Designing a nanobody against a Falsiroseomonas response regulator

The starting design is a 116-residue nanobody that lies along a helix of its target, a response regulator from Falsiroseomonas.

Target: MQARRQSAPEVFRLDITAPPQRPARAERRPRHDEHPARTVLVVEDETLSAMAMAETLEQSGFHVSGMAGSETEALQLAAAAPPAFAVVDIKLGHGGNGLNVGRVLTQRGVTVLYASAYGPGFRQEMEDSGGRACLQKPFAVADLPGALEALEQLGRGQAPRAWPPGFHLFVD

Starting nanobody: QLQLVESGGGLVQAGGSLRLSCTASGSVLVMGWFRQGPGKEREFVAYISWRSGRTYYADSVKGRFTISRDNAKNTLYLQMNSLKSEDTAVYYCAAVLPDSVDSHVWGKGTRVTVSS

Backbone model:
């Protein structure tokens, strides 16, 4: 493996900023009179991991509005098509910091779930950014929808019925 | 151990077509196509969502490549049309295992050479 690697290409090749092939919600229409969107932005620099998250969420009735591998791309995608939720890996390649993404998205009204190897040991930083919860790595990809469903129920003023192992809520 | 087996590569003239296949030997969560051209880093090519049928393509292949799959066979396909010399690469199938978002497996690749 002697070929030079470009550190940015997988973000551009997984380019969700390409013309949307999906419903009008990706065209930035935040309206109060629409049913609550189950739209999710996935922020993960590993393309395969982002695909796995997106596939699992789509299979569970969420719509992935974008997949971003960098802070810049995440903020661009969110501005173009504001999601209801974001799943944000705290470690983004090349020194990128998912907490910065989470802070901005929270300020824009997005419900942020962090994916983190740090778990509750990094709680203060995640909570200060405005994130609502984290899901501690390693986690089964199949547990991701349950984490978002718990946050969805909380956003409706309901007690979540269940949540997966490694889910840590920050509302307190 | 899970294996991914790509096939369908070969030598083709510009403007021609090839169809790639990738079969997984066991349970996978997702599969997608990547490629690595001479002197280049590995790049994403295409992915299809199981549930929505939503497709994702790199800009460089959009309109020319079509991804599809057969869930019953655990097989992913890539129809490549209007091939160009810049499509010359080793094409890889990659998958994520169900046990963790970070559990990735890569195939050995199938070579596509597009001659002018």
């Amino acid at each position: 493996m002697q070929a030079r690697r470009q550190s940015a290409p997988e973000v551009f090749r997984l380019d969700i900023t390409a013309p949307p092939q999906r419903p009008a919600r990706a065209e930035r229409r935040p309206r109060h009179d629409e049913h609550p969107a189950r739209t999710v932005l996935v922020v993960e620099d590993e393309t395969l991991s982002a695909m796995a998250m997106a596939e699992t969420l789509e299979q569970s009735g969420f719509h992935v509005s974008g997949m971003a591998g960098s802070e810049t791309e995440a903020l661009q995608l969110a501005a173009a098509a504001p999601p209801a939720f974001a799943v944000v890996d705290i470690k983004l390649g090349h020194g990128g910091n998912g907490l910065n993404v989470g802070r901005v998205l929270t300020q824009r009204g997005v419900t942020v779930l962090y994916a983190s190897a740090y778990g509750p040991g990094f709680r203060q930083e995640m909570e200060d950014s405005g994130g609502r919860a984290c899901l501690q790595k390693p986690f089964a990809v199949a547990d991701l929808p349950g984490a978002l469903e718990a946050l969805e129920q909380l956003g409706r003023g309901q007690a979540p019925r269940a949540w997966p192992p490694g889910f840590h809520l920050f509302v307190d | 151990q899970l294996q991914l087996v790509e096939s369908g590569g070969g030598l083709v003239q510009a403007g021609g077509s090839l169809r790639l296949s990738c079969t997984a030997s066991g349970s996978v969560l997702v599969m997608g196509w990547f490629r690595q051209g001479p002197g280049k880093e590995r790049e994403f090519v295409a992915y299809i969502s199981w549930r929505s049928g939503r497709t994702y393509y790199a800009d460089s292949v959009k309109g020319r490549f079509t991804i599809s799959r057969d869930n019953a066979k655990n097989t992913l396909y890539l129809q490549m049309n209007s091939l160009k010399s810049e499509d010359t690469a080793v094409y890889y199938c990659a998958a994520v295992l169900p046990d963790s978002v970070d559990s990735h497996v890569w195939g050995k690749g199938t070579r596509v050479t597009v001659s002018s």

Numbering runs sequentially along each chain, without an antibody scheme. The binder's framework and CDR3 loop surround target L48, while CDR1 rests against target A52 and V141. CDR2 makes polar contacts with target E55, E58 and Q59, and CDR3 hydrogen-bonds to target S49. All structures and outcomes here are computed, and experiments might tell a different story.

1. Problem: What does reversing a CDR2 charge with R51E do? Solution: Predicted affinity rises, and R51E is kept. Binder R51 touches target E58 and Q59 and hydrogen-bonds to their backbone; E51 still touches Q59 and makes a backbone hydrogen bond to target E55. The pose shifts, costing binder S52 and R54 their hydrogen bonds to target E58 and H63, respectively. These contacts do not readily explain the gain.

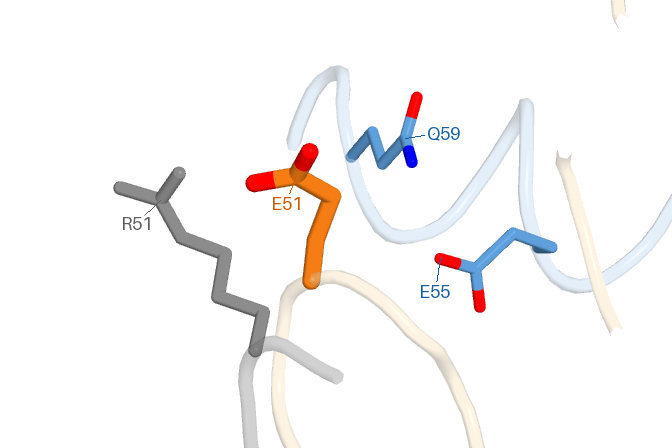
R51E near target E55 and Q59, with the old binder overlaid on the new pose, the old side chain gray, the new orange and target residues blue. Throughout, dashed lines are the polar contacts of just the one model drawn; the discussion ignores those that don't recur across predictions.

2. Problem: How do W50R and E51S in CDR2 fare alongside H104A in CDR3? Solution: The prediction is about level, so none is kept. Binder position 50 retains its backbone bond to target E55, and S51 adds a hydrogen bond there. Alanine, however, gives up histidine's contact with target E46 and bond to target S49, and only grazes L48. Gains and losses may cancel.

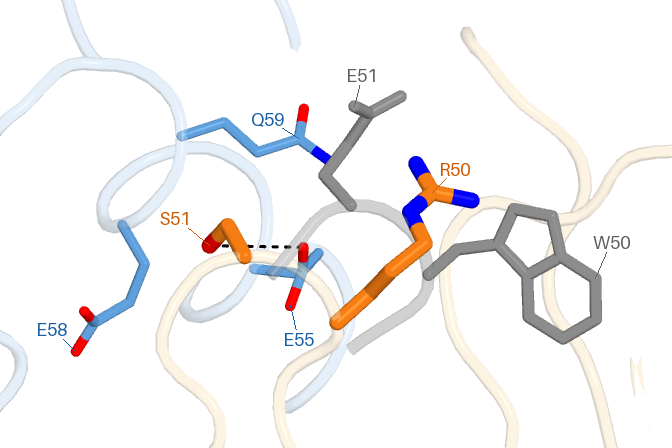
E51S and W50R beside target E55, E58 and Q59.

3. Problem: What about L29F in CDR1, together with E51T and H104Y? Solution: This variant scores below the best design so far and is dropped. Binder position 29 trades target V141 for T56, T51 hydrogen-bonds to target E55, and Y104 leaves target E46 while bonding to the backbone of target L48 and S49. The binder also shifts, and no single substitution can be blamed.

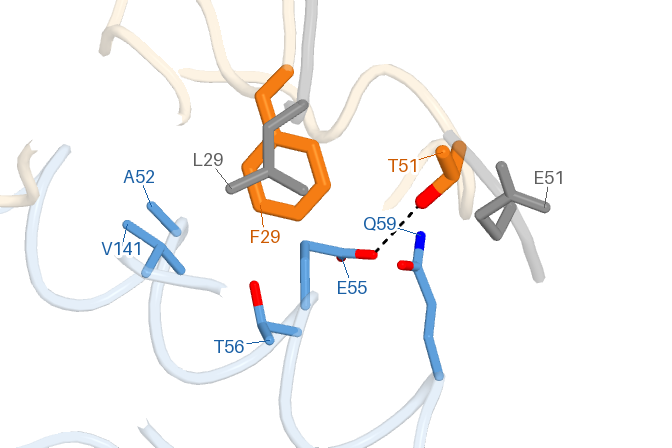
L29F and E51T with target A52, E55, T56, Q59 and V141.

4. Problem: Suppose we combine G32W, just after CDR1, with E51N and, in CDR3, L97F? Solution: Predicted affinity falls sharply, and the set is discarded. Binder G32 and L97 have little contact beforehand, and the variant cannot be placed reliably. The added rings might crowd the interface or disturb the nanobody, but that is conjecture.

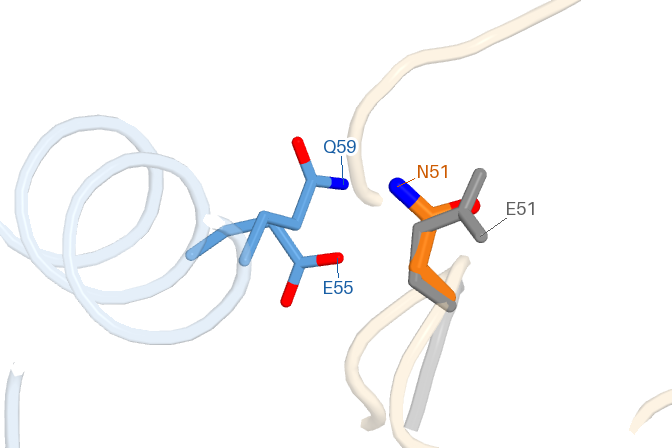
E51N overlaid on the earlier design's pose, near target E55 and Q59.

5. Problem: What does L29F do alone? Solution: It comes out far ahead in the prediction and joins R51E. The ring keeps leucine's contacts with target A52, E55 and V141 and extends to T56 and Q59. As the pose adjusts, binder P98 and V101 form backbone-to-backbone hydrogen bonds with target V141 and F139, respectively. Broader packing and a better-seated CDR3 plausibly share the credit. A useful substitution can thus hide in a losing combination, as in round 3.

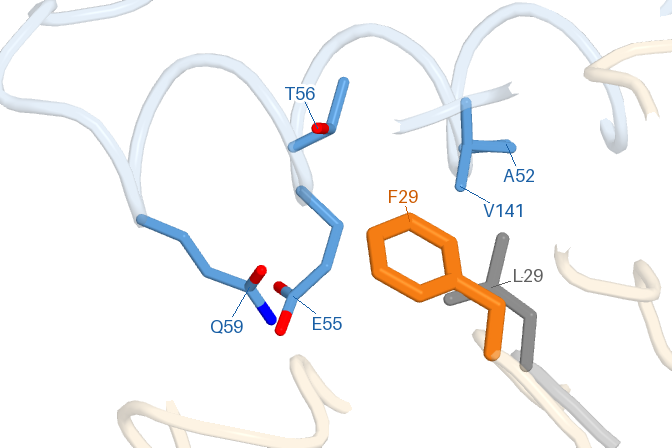
L29F among target A52, E55, T56, Q59 and V141.

6. Problem: Does removing a CDR3 charge with D99S matter? Solution: Predicted affinity is essentially unchanged, and D99 stays. Either side chain merely brushes target F139 and A140, so this charge probably contributes little.

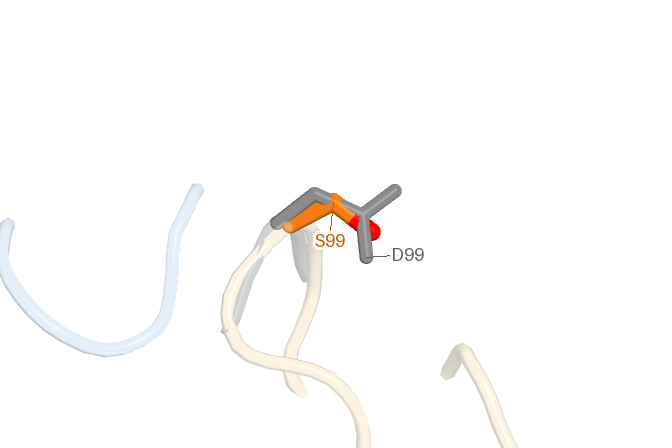
D99S, with no target residue close enough to be drawn.

7. Problem: What follows from F29A, T55R and V96E, spread across the three loops? Solution: The variant scores far below the best design so far and is rejected. No dependable pose emerges. Binder T55 has no steady contact to lose, but F29A removes a broadly packed ring, and V96E puts a charge where valine meets target L48 and A52. Either could be costly, though this round cannot separate them.

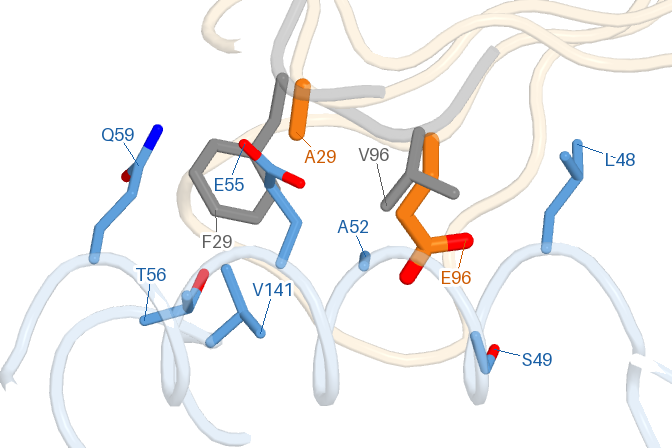
F29A and V96E with target residues including L48, A52, T56 and V141.

8. Problem: How does CDR3 respond to H104R? Solution: Predicted affinity falls, so histidine remains. Arginine likewise touches target E46 and L48 and hydrogen-bonds to target S49. Elsewhere, though, binder A94 and W106 lose target L48, and binder V101 loses target A52. The longer, charged side chain may preserve its own contacts at the expense of its neighbours' hydrophobic packing.

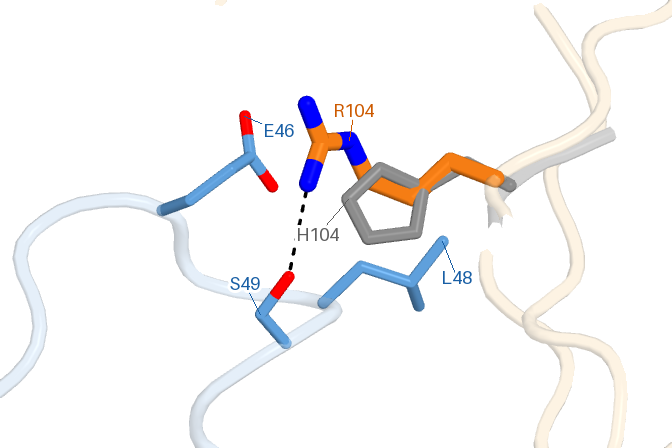
H104R beside target E46, L48 and S49.

9. Problem: What happens with S100V, also in CDR3? Solution: It comes out far behind in the prediction, and serine stays. Binder S100 only skims the target loop from P138 to V141, and the variant has no trustworthy pose, so contacts leave the loss unexplained. Perhaps branched valine disfavours the loop shape that aligns the neighbouring backbone bonds.

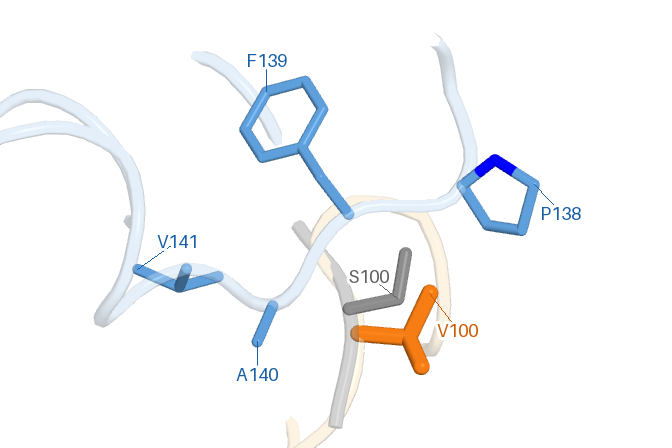
S100V near target P138, F139, A140 and V141.

10. Problem: What does E51N do by itself? Solution: It scores about even with the best design so far, which keeps E51. Glutamate here touches only target Q59; asparagine adds a backbone bond to target E55, plus packing and a hydrogen bond at target E58. Such polar contacts may only repay the cost of displacing water.

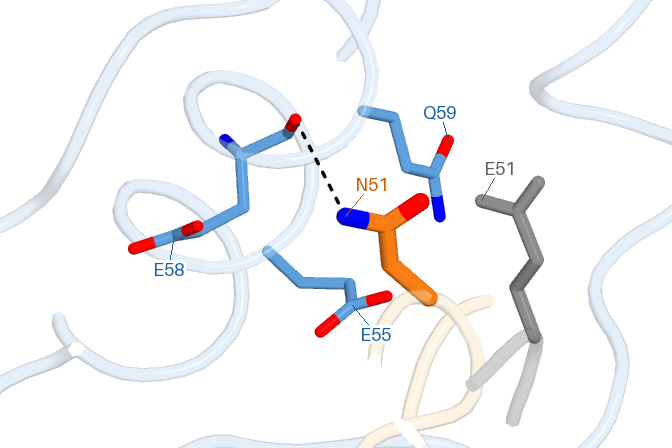
E51N near target E55, E58 and Q59, with the old binder overlaid on the new pose.

11. Problem: How do F29M and H104W fare with Y47F, just before CDR2? Solution: Predicted affinity falls steeply, and none is retained. The set removes the ring at binder position 29, strips the hydroxyl from a tyrosine resting on target M51, and replaces the histidine bonded to target S49 with something bulkier. Without a credible pose, the cause stays open.

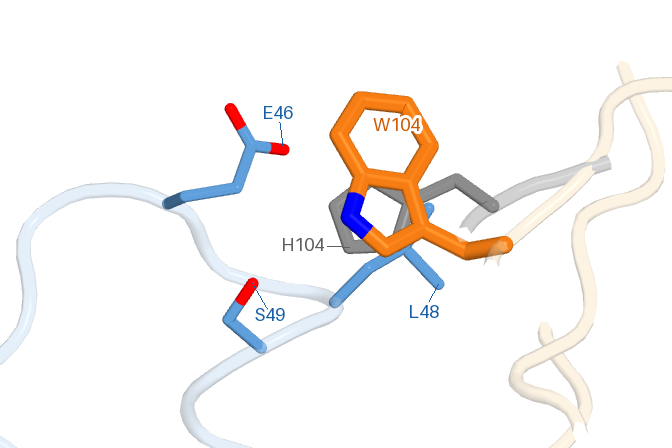
H104W overlaid on the earlier design's pose, beside target E46, L48 and S49.

12. Problem: What comes of combining G32V, W50R and E51T? Solution: The variant scores above the best design so far and replaces it. Where glycine scarcely reaches target M51, binder V32 nestles against both L48 and M51, plausibly filling a hydrophobic gap. Binder R50 makes a backbone bond to target E55, which tryptophan only grazes. Binder T51 keeps its contact with target Q59 and adds hydrogen bonds to E55 and Q59. The gain belongs to the set, since no member is tested alone.

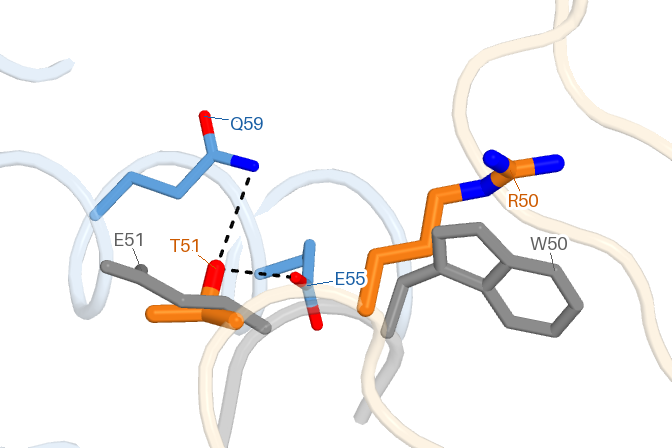
E51T and W50R beside target E55 and Q59.

13. Problem: What if F29N puts an amide in CDR1? Solution: It comes out behind in the prediction, and F29 stays. Asparagine hydrogen-bonds to target Q59 but gives up the ring's packing across the target helix and V141. That bond apparently cannot replace the covered surface.

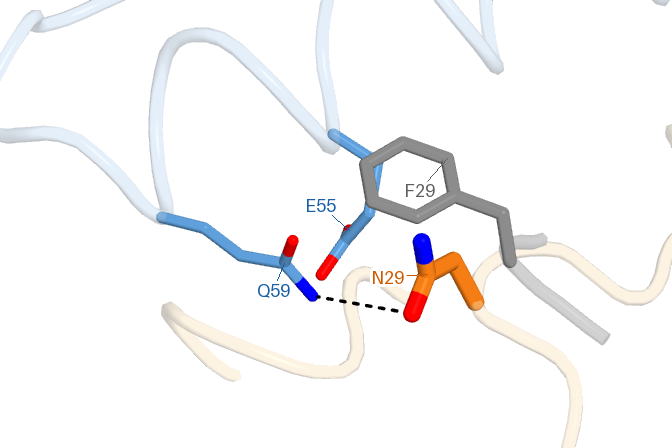
F29N near target E55 and Q59, with the old binder overlaid on the new pose.

14. Problem: How does a branched side chain, F29I, compare? Solution: Predicted affinity holds roughly steady, and F29 is retained. Isoleucine keeps target A52, E55 and V141 but misses T56 and Q59. Binder V101 loses its backbone bond to target F139 while gaining contact with target S49. In this design, an aromatic ring seems dispensable if the central packing survives.

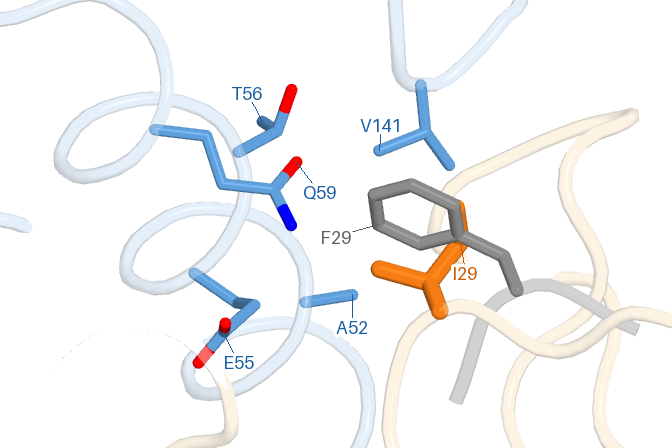
F29I among target A52, E55, T56, Q59 and V141.

15. Problem: What about a polar ring, F29H? Solution: The prediction is about tied, so F29 remains. Histidine keeps the packing partners of phenylalanine except target Q59, and hydrogen-bonds to the backbone of target A52. Polarity appears acceptable here when the side chain still covers the patch.

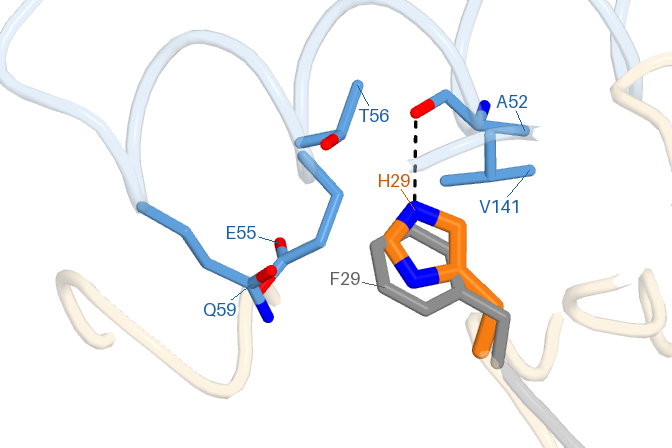
F29H among target A52, E55, T56, Q59 and V141.

The overall best design comes from round 12. It carries L29F, G32V, W50R and R51T relative to the start, and its predicted affinity is far higher.

Final nanobody: QLQLVESGGGLVQAGGSLRLSCTASGSVFVMVWFRQGPGKEREFVAYISRTSGRTYYADSVKGRFTISRDNAKNTLYLQMNSLKSEDTAVYYCAAVLPDSVDSHVWGKGTRVTVSS

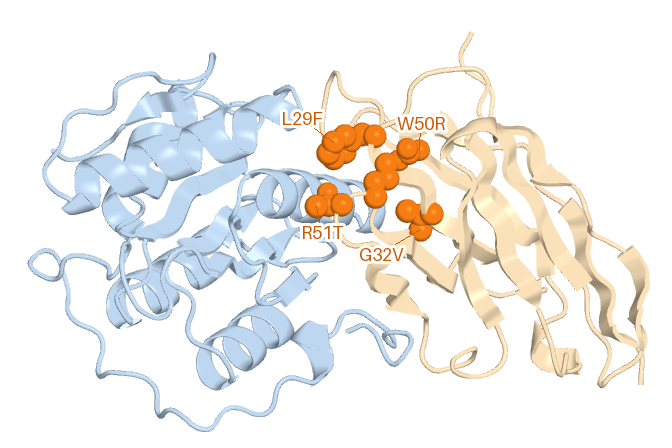
The final complex, with the target pale blue, the binder pale orange and side chains that differ from the start as orange spheres.

What does this target want? The predictions favor hydrophobic cover over target L48, M51 and A52, supplied by binder V30, V32, F34, F44, Y47, A94, V96 and W106. Binder position 29 does best spanning the target helix and V141, with phenylalanine, isoleucine and histidine performing similarly.

Around that core, the favored design uses polar contacts. Binder Y47, S49, R50 and T51 hydrogen-bond to target E55, and binder H104 to target S49. Binder D102 forms a salt bridge with target K137, while binder P98 and V101 pair with the backbone of the target's loop.

The predictions argue against asparagine at binder position 29, valine at 100 and arginine at 104. Tryptophan at 32 and glutamate at 96 are suspect too, though each appears only in combination.